Engineer: The target is a DprA winged helix domain-containing protein from an Acidobacteriota bacterium.

Target sequence: MRLALTPETGAESPGAQTASLFQEPSLSPHEKKIYKVLKADEAMHLDEIIEKLELELSSSEIFAAMFELELAGKVKQRPGKNFVRSFSLTCF

Starting antibody Fv: VH: EVQLQQSGPELVKPGASVKMSCKASGYTLTRDFAHWVKQKPGQGLEWIGFIVTLFDFVKYNEKFKGKATLTSDKSSSTAYMELSSLTSKDSAVYYCARLPFQNLGVIYWGQGTTLTVSS VL: DVLMTQTPLSLPVSLGDQASISCRSSQSPPSSSGGYALEWYLQKPGQSPKLLIYKVSNRASGVPDRFSGSGSGTDFTLKISRVEAEDLGVYYCFQESSKPYTFGGGTKLEIK

Predicted complex (target, then binder):
Amino acid sequence: MRLALTPETGAESPGAQTASLFQEPSLSPHEKKIYKVLKADEAMHLDEIIEKLELELSSSEIFAAMFELELAGKVKQRPGKNFVRSFSLTCF
Amino acid sequence: EVQLQQSGPELVKPGASVKMSCKASGYTLTRDFAHWVKQKPGQGLEWIGFIVTLFDFVKYNEKFKGKATLTSDKSSSTAYMELSSLTSKDSAVYYCARLPFQNLGVIYWGQGTTLTVSS
Amino acid sequence: DVLMTQTPLSLPVSLGDQASISCRSSQSPPSSSGGYALEWYLQKPGQSPKLLIYKVSNRASGVPDRFSGSGSGTDFTLKISRVEAEDLGVYYCFQESSKPYTFGGGTKLEIK
């Protein structure tokens, strides 16, 4: 047994969760806006993501945040420039 | 240090196409914007568009759709712009400018590529 | 398209003077924007443009603190507190808030 059983282990504990625990507290404000626009079970084309956010975020902010979300495994790319939310084990 | 090298000057005839390049060294192409900018002799600057190689995304100034085509090659850290159906109105210096995703306040400019379309 | 109007077109100064350059946009930034993506560039003769200021008031890396940017709404200003010879050239504002992105027409800073 080790301290790696802290919340940083990344596994979701069954039965202990509320919807608020799925709002990643480590997301930046720009990353949260992108994550909110994405659908949990359906991929969204990059053009649509940008169109929905371009009045709130600059292109630089959108692409920088998309890069960080993909690097963290919180967004996955699907064929044809489509993106979907993903839940992954990102704890250390 | 990051350096951008653009391809050399071009002298072409009307109706031709030209493809110019913008190569980065010491820097990963897939993590930046590559913007292209036009400057006619003695005149100001005009934004053409950008490409983001990481996401295979291109955005054009509507004025340049059909004129400019932006592409890139991530393995060589090179961005390209092709200009088609050239006329004398296309004679200008063309700059590339590369903006890293994570370094606000930093932008790198190439030295410019001079295009002369003989009338 | 957003028109960026710079004044003056030419600004003759003596070295050591304060200089002030205005940039006015034809449209307000999008209401939900976190701020206007307004930049200032200097282009010296025979050189590529160089970023001075981003997001209205932030100095780019390596830019001396004698350069400052300010403004809101449609009105933006670049100030140089003490002009040095290396500051001479053409200054451009650039907006990145509405597509297509547009530059101002330029202001030439030159010695009297």

Analyst: Structures and outcomes here are computed, each effect judged by a prediction model's interface score with nothing measured in a lab.

Engineer: Numbering each chain sequentially, what does VH Q102->F in CDR-H3 do?

Analyst: The glutamine hydrogen-bonds to target E68. With phenylalanine, predicted binding is about the same, so the starting design remains the incumbent. The ring rests against target A64, F67 and E68, perhaps just repaying the lost bond.

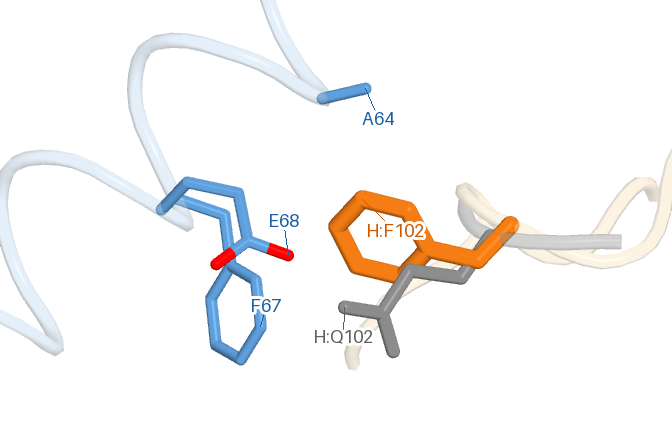
VH Q102->F beside target A64, F67 and E68, with the old side chain gray, the new orange and target residues blue. Throughout, dashed lines are the polar contacts of just the one model drawn; the discussion ignores those that don't recur across predictions.

Engineer: And VL S31->L, in CDR-L1?

Analyst: The serine has no steady target contact. The leucine variant is predicted to bind better and becomes the incumbent. Leucine lies along target loop residues L55, E56, L57 and S58, probably burying unused surface, while VL E96 gains a hydrogen bond to target S60.

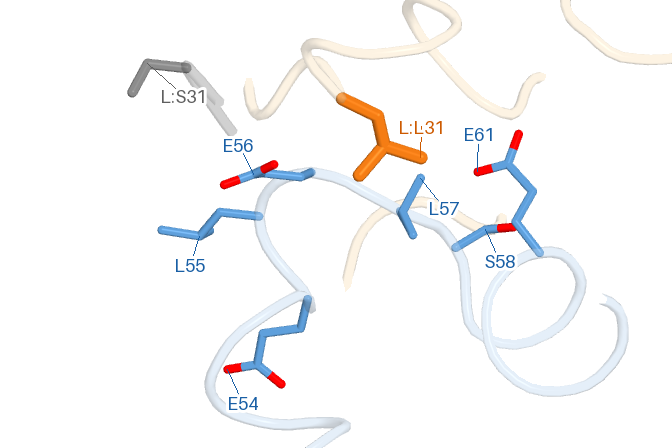
VL S31->L by target L55 through S58, with the old binder laid onto the new pose.

Engineer: What about VH Q102->R?

Analyst: In the incumbent, this glutamine leans on target F67. Arginine is superior by the score and is carried forward. It keeps that contact and adds a salt bridge to target E68, the likely source of the gain.

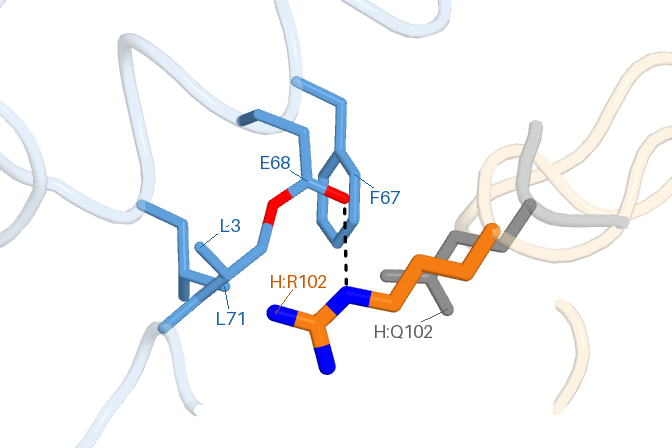
VH Q102->R with target F67, E68 and L71.

Engineer: How does VH F57->L in CDR-H2 fare?

Analyst: The phenylalanine sits against target L46, I50 and F63. This variant is predicted to bind far worse. Leucine retains target L46 and F63 but misses I50, suggesting it is too small for this hydrophobic patch.

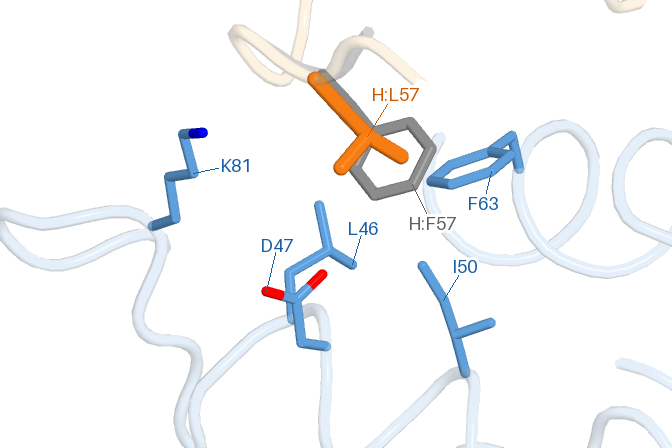
VH F57->L with target L46, I50 and F63.

Engineer: What happens with VL L31->I?

Analyst: The leucine currently covers target L55, E56 and L57. The two designs are about level by the score, so leucine stays. Isoleucine only grazes target L55 and E56, and the contacts don't explain why that costs so little.

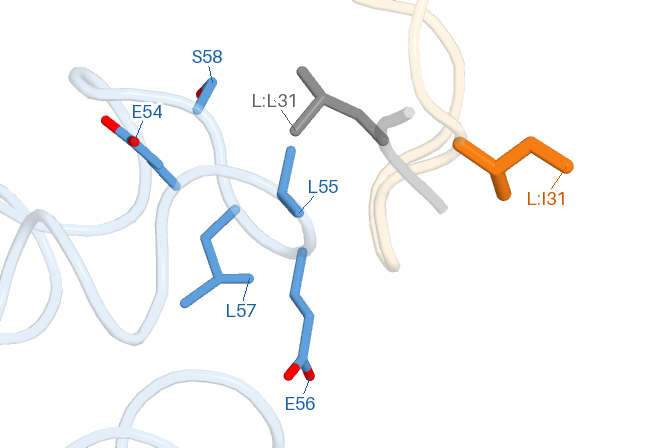
VL L31->I with target L55, E56 and L57.

Engineer: And VH R102->Y?

Analyst: The arginine touches target F67 and pairs with E68. Tyrosine is inferior by the score. It finds no stable contact, and losing the charge pair probably matters.

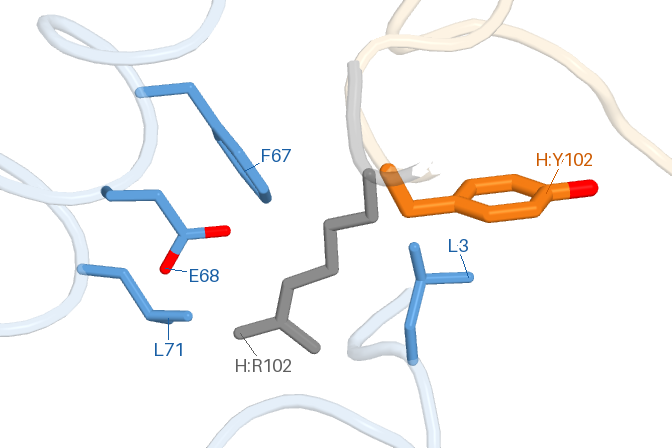
VH R102->Y with target F67, E68 and L71.

Engineer: What does VL S33->R do in CDR-L1?

Analyst: The serine hydrogen-bonds to the backbone of target E56. Predicted binding is essentially unchanged, and the incumbent stands. Arginine gives up the bond and lies near the like charge of target K33; the contacts leave this tolerance unexplained.

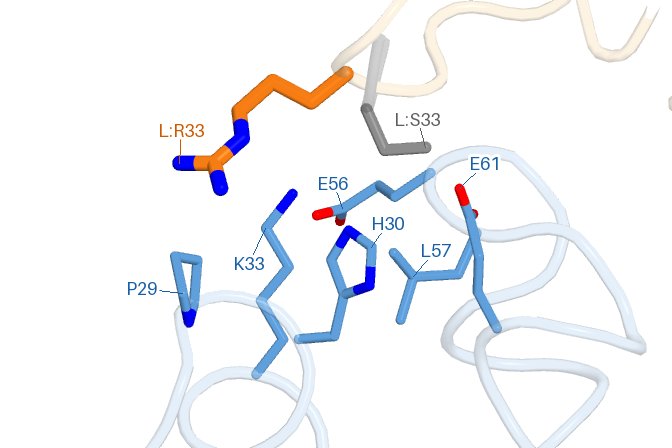
VL S33->R with target K33 and E56.

Engineer: How about VH L54->N/VH D56->Y/VL P30->M?

Analyst: In CDR-H2, VH L54 touches target F67, and VH D56 lies against target K81, with a backbone hydrogen bond. VL P30 in CDR-L1 meets target L55. The combination is predicted to bind worse. The asparagine and methionine make no steady contact, and the tyrosine just brushes target K81. VH F50 loses target F63, and VH F55 loses target M66 and F67. These losses seem to outweigh a new salt bridge from VH R31 to target E70 and contact between VH F55 and target L46, but no single substitution can be blamed.

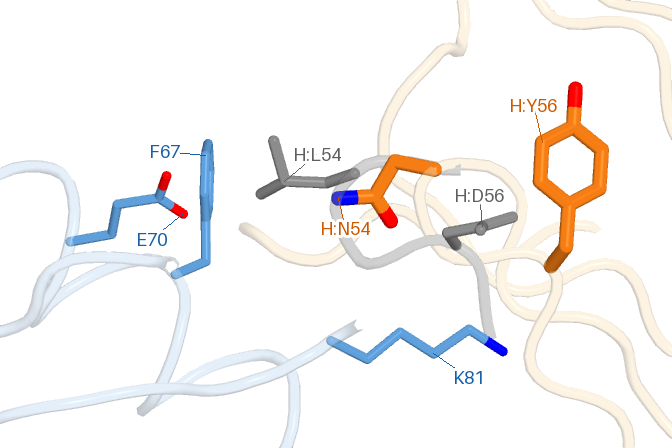
VH L54->N/VH D56->Y with target F67, E70 and K81.

Engineer: And VH V52->A/VH L99->M/VH F101->N?

Analyst: VH V52 in CDR-H2 contacts target F63. In CDR-H3, VH L99 skims target S60, and VH F101 covers target F63, A64 and F67. By the score, this trial is far inferior. The antibody cannot be placed reliably, so its new contacts are unknown. Stripping nonpolar cover from the target helix is a plausible cause.

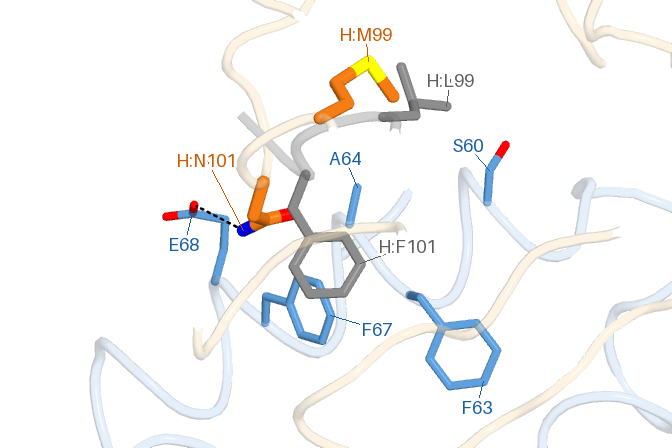
VH L99->M/VH F101->N with target S60, F63, A64 and F67.

Engineer: What comes of VH R31->I in CDR-H1?

Analyst: The arginine rests on target F67. With isoleucine, the design is predicted to bind worse. It touches the same residue, so the contacts offer no explanation.

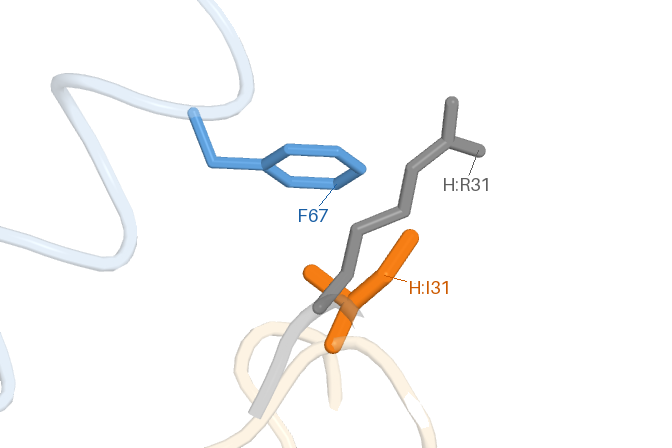
VH R31->I beside target F67.

Engineer: And VH D56->G?

Analyst: The aspartate has both packing and a backbone hydrogen bond with target K81. Glycine comes out inferior by the score. The bond survives but the packing goes, and VH F50 loses target F63. Glycine's flexibility may loosen the loop.

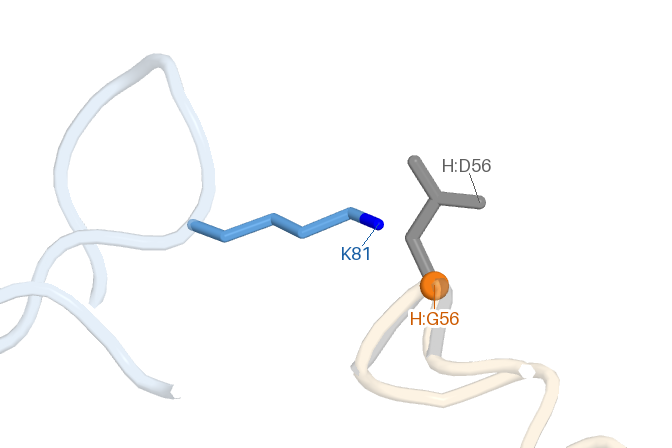
VH D56->G beside target K81.

Engineer: What about VH F33->Y in CDR-H1?

Analyst: The phenylalanine lies over target S59, S60 and F63. The tyrosine variant is predicted to bind far worse. It keeps target S60 and F63 and hydrogen-bonds to the S60 backbone, but leaves S59, and VL E96 loses its bond to target S60. The added hydroxyl may crowd a snug site and displace an existing partner.

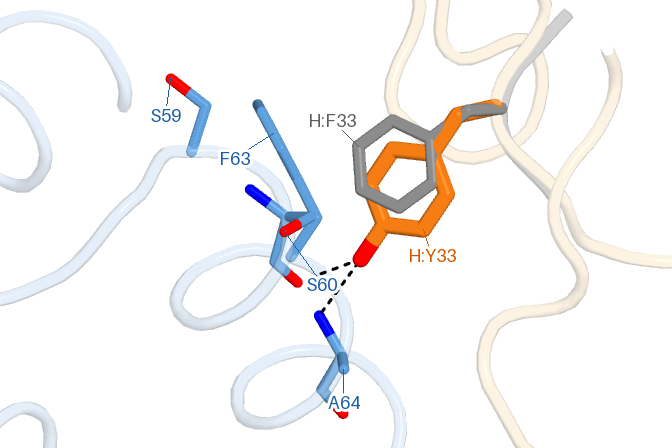
VH F33->Y with target S59, S60 and F63.

Engineer: How does VH R31->W compare?

Analyst: The arginine's partner is still target F67. The result is roughly a tie by the score, so arginine stays. Tryptophan contacts that ring too, suggesting positive charge is dispensable here.

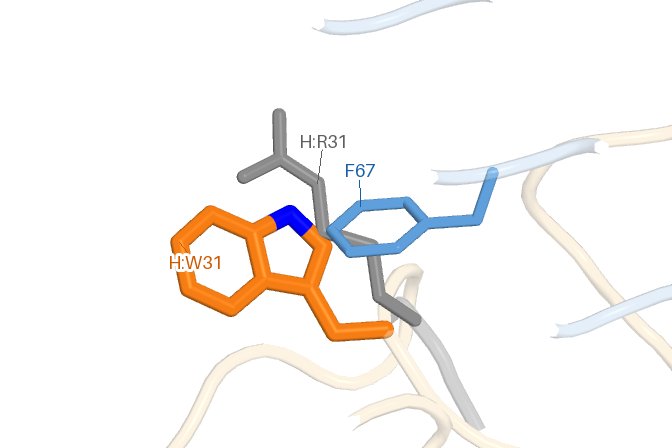
VH R31->W beside target F67.

Engineer: And VH L54->V?

Analyst: The leucine presses against target F67. Valine is inferior by the score. It has only a glancing contact with target Q77 and is probably too short to reach the ring.

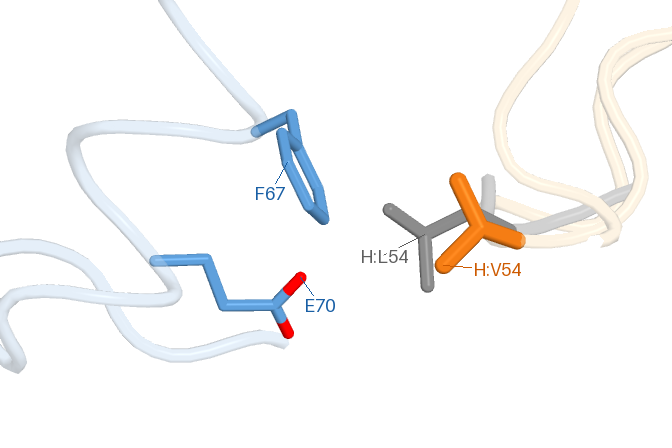
VH L54->V with target F67 and E70.

Engineer: What does VH F50->Y do in CDR-H2?

Analyst: The phenylalanine meets target S59 and F63. This design is predicted to bind worse. Tyrosine stays against target S59 and hydrogen-bonds to it but loses F63, apparently a poor exchange.

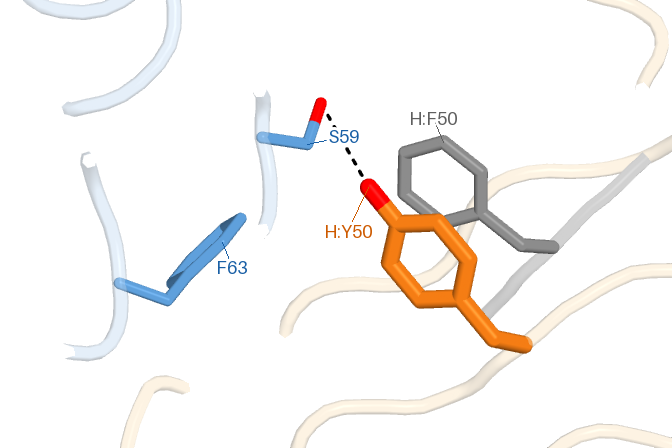
VH F50->Y with target S59 and F63.

Engineer: And VH L54->R?

Analyst: Again the leucine starts against target F67. The arginine variant is predicted to bind better and becomes the incumbent. Arginine keeps that contact and forms a salt bridge with target E70, while VH R102 gains packing against target E68. A long stem with a positive tip likely suits a ring bordered by acidic residues.

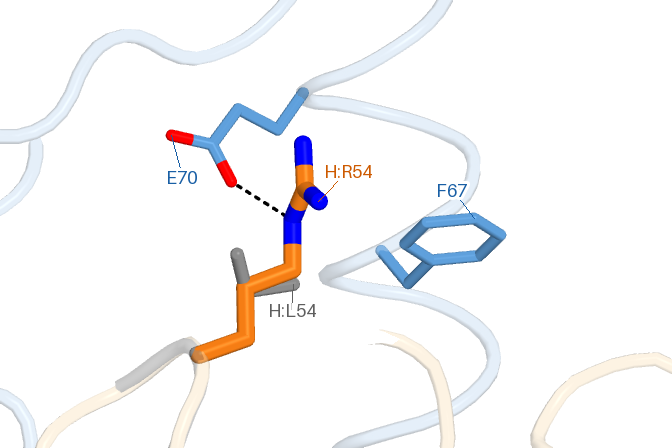
VH L54->R with target F67 and E70.

Engineer: What happens with VH F33->Y/VH F57->L/VH F101->V?

Analyst: All three rings touch target F63. VH F33 also meets target S59 and S60, VH F57 target L46 and I50, and VH F101 target A64 and F67. The set is far inferior by the score. Tyrosine keeps its partners, but leucine loses target I50 and valine loses target F63. VH F55 gains target L46, and VH K59 forms a salt bridge with target D47. The first two substitutions were each very costly alone, so valine's share is unclear.

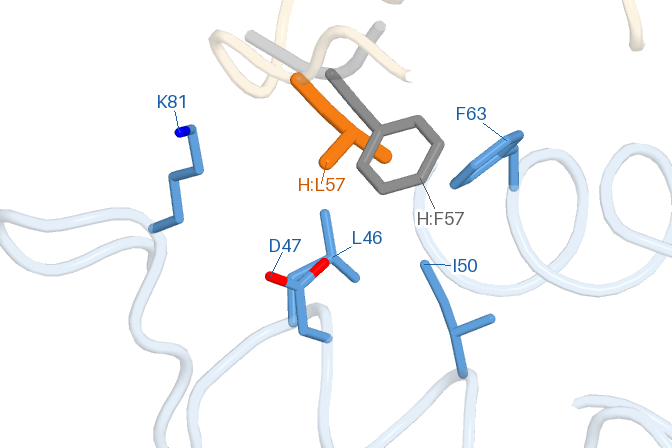
VH F57->L with target L46, D47, I50 and F63.

Engineer: And VH R31->E/VH F33->L/VH F101->L?

Analyst: VH R31 touches target F67, VH F33 target S59, S60 and F63, and VH F101 target F63, A64 and F67. The combination is superior by the score and is kept. VH E31 and VH L101 preserve their positions' contacts, while VH L33 retains only target S60. VH R102 shifts its packing from target E68 to L71, keeping the salt bridge. The contacts don't clearly explain the gain, and no substitution can be credited alone.

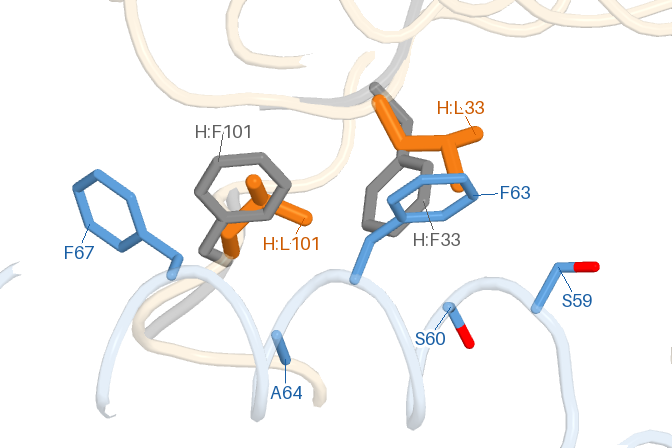
VH F33->L/VH F101->L with target S60, F63, A64 and F67.

Engineer: Which design is best overall?

Analyst: That one, which is predicted to bind far better than the start. It carries VH R31->E/VH F33->L/VH L54->R/VH F101->L/VH Q102->R/VL S31->L.

Final sequence: VH: EVQLQQSGPELVKPGASVKMSCKASGYTLTEDLAHWVKQKPGQGLEWIGFIVTRFDFVKYNEKFKGKATLTSDKSSSTAYMELSSLTSKDSAVYYCARLPLRNLGVIYWGQGTTLTVSS VL: DVLMTQTPLSLPVSLGDQASISCRSSQSPPLSSGGYALEWYLQKPGQSPKLLIYKVSNRASGVPDRFSGSGSGTDFTLKISRVEAEDLGVYYCFQESSKPYTFGGGTKLEIK

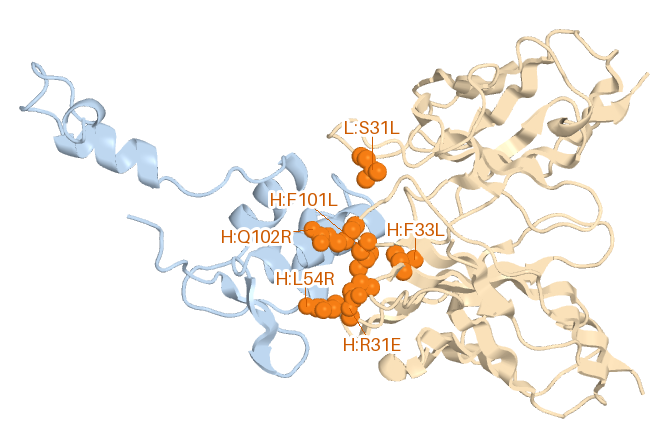
The final complex, target pale blue and binder pale orange, with side chains that differ from the start as orange spheres.

Engineer: What does this target want from a binder?

Analyst: The predictions favor nonpolar cover over target F63 and F67. That means phenylalanines at VH 50, 55 and 57, the last reaching target I50, alongside VH V52 and leucine or phenylalanine at VH 101. Leucines at VH 33 and 101 are supported only together with VH E31.

At the rim, they favor arginines at VH 54 and 102, which touch target F67 while pairing with target E70 and E68 respectively. Leucine or isoleucine suits VL 31, by the target L55 loop, and VH D56 is best kept against target K81. The final model also has polar links that no trial substitutes: VL K55 to target E61, VL E96 to target S60, and VL K99 and Y101 to target S59.

They disfavor tyrosine at VH 33 or 50, even when it adds a hydrogen bond, as well as leucine at VH 57, valine at VH 54, glycine at VH 56, isoleucine at VH 31 and tyrosine in place of VH R102.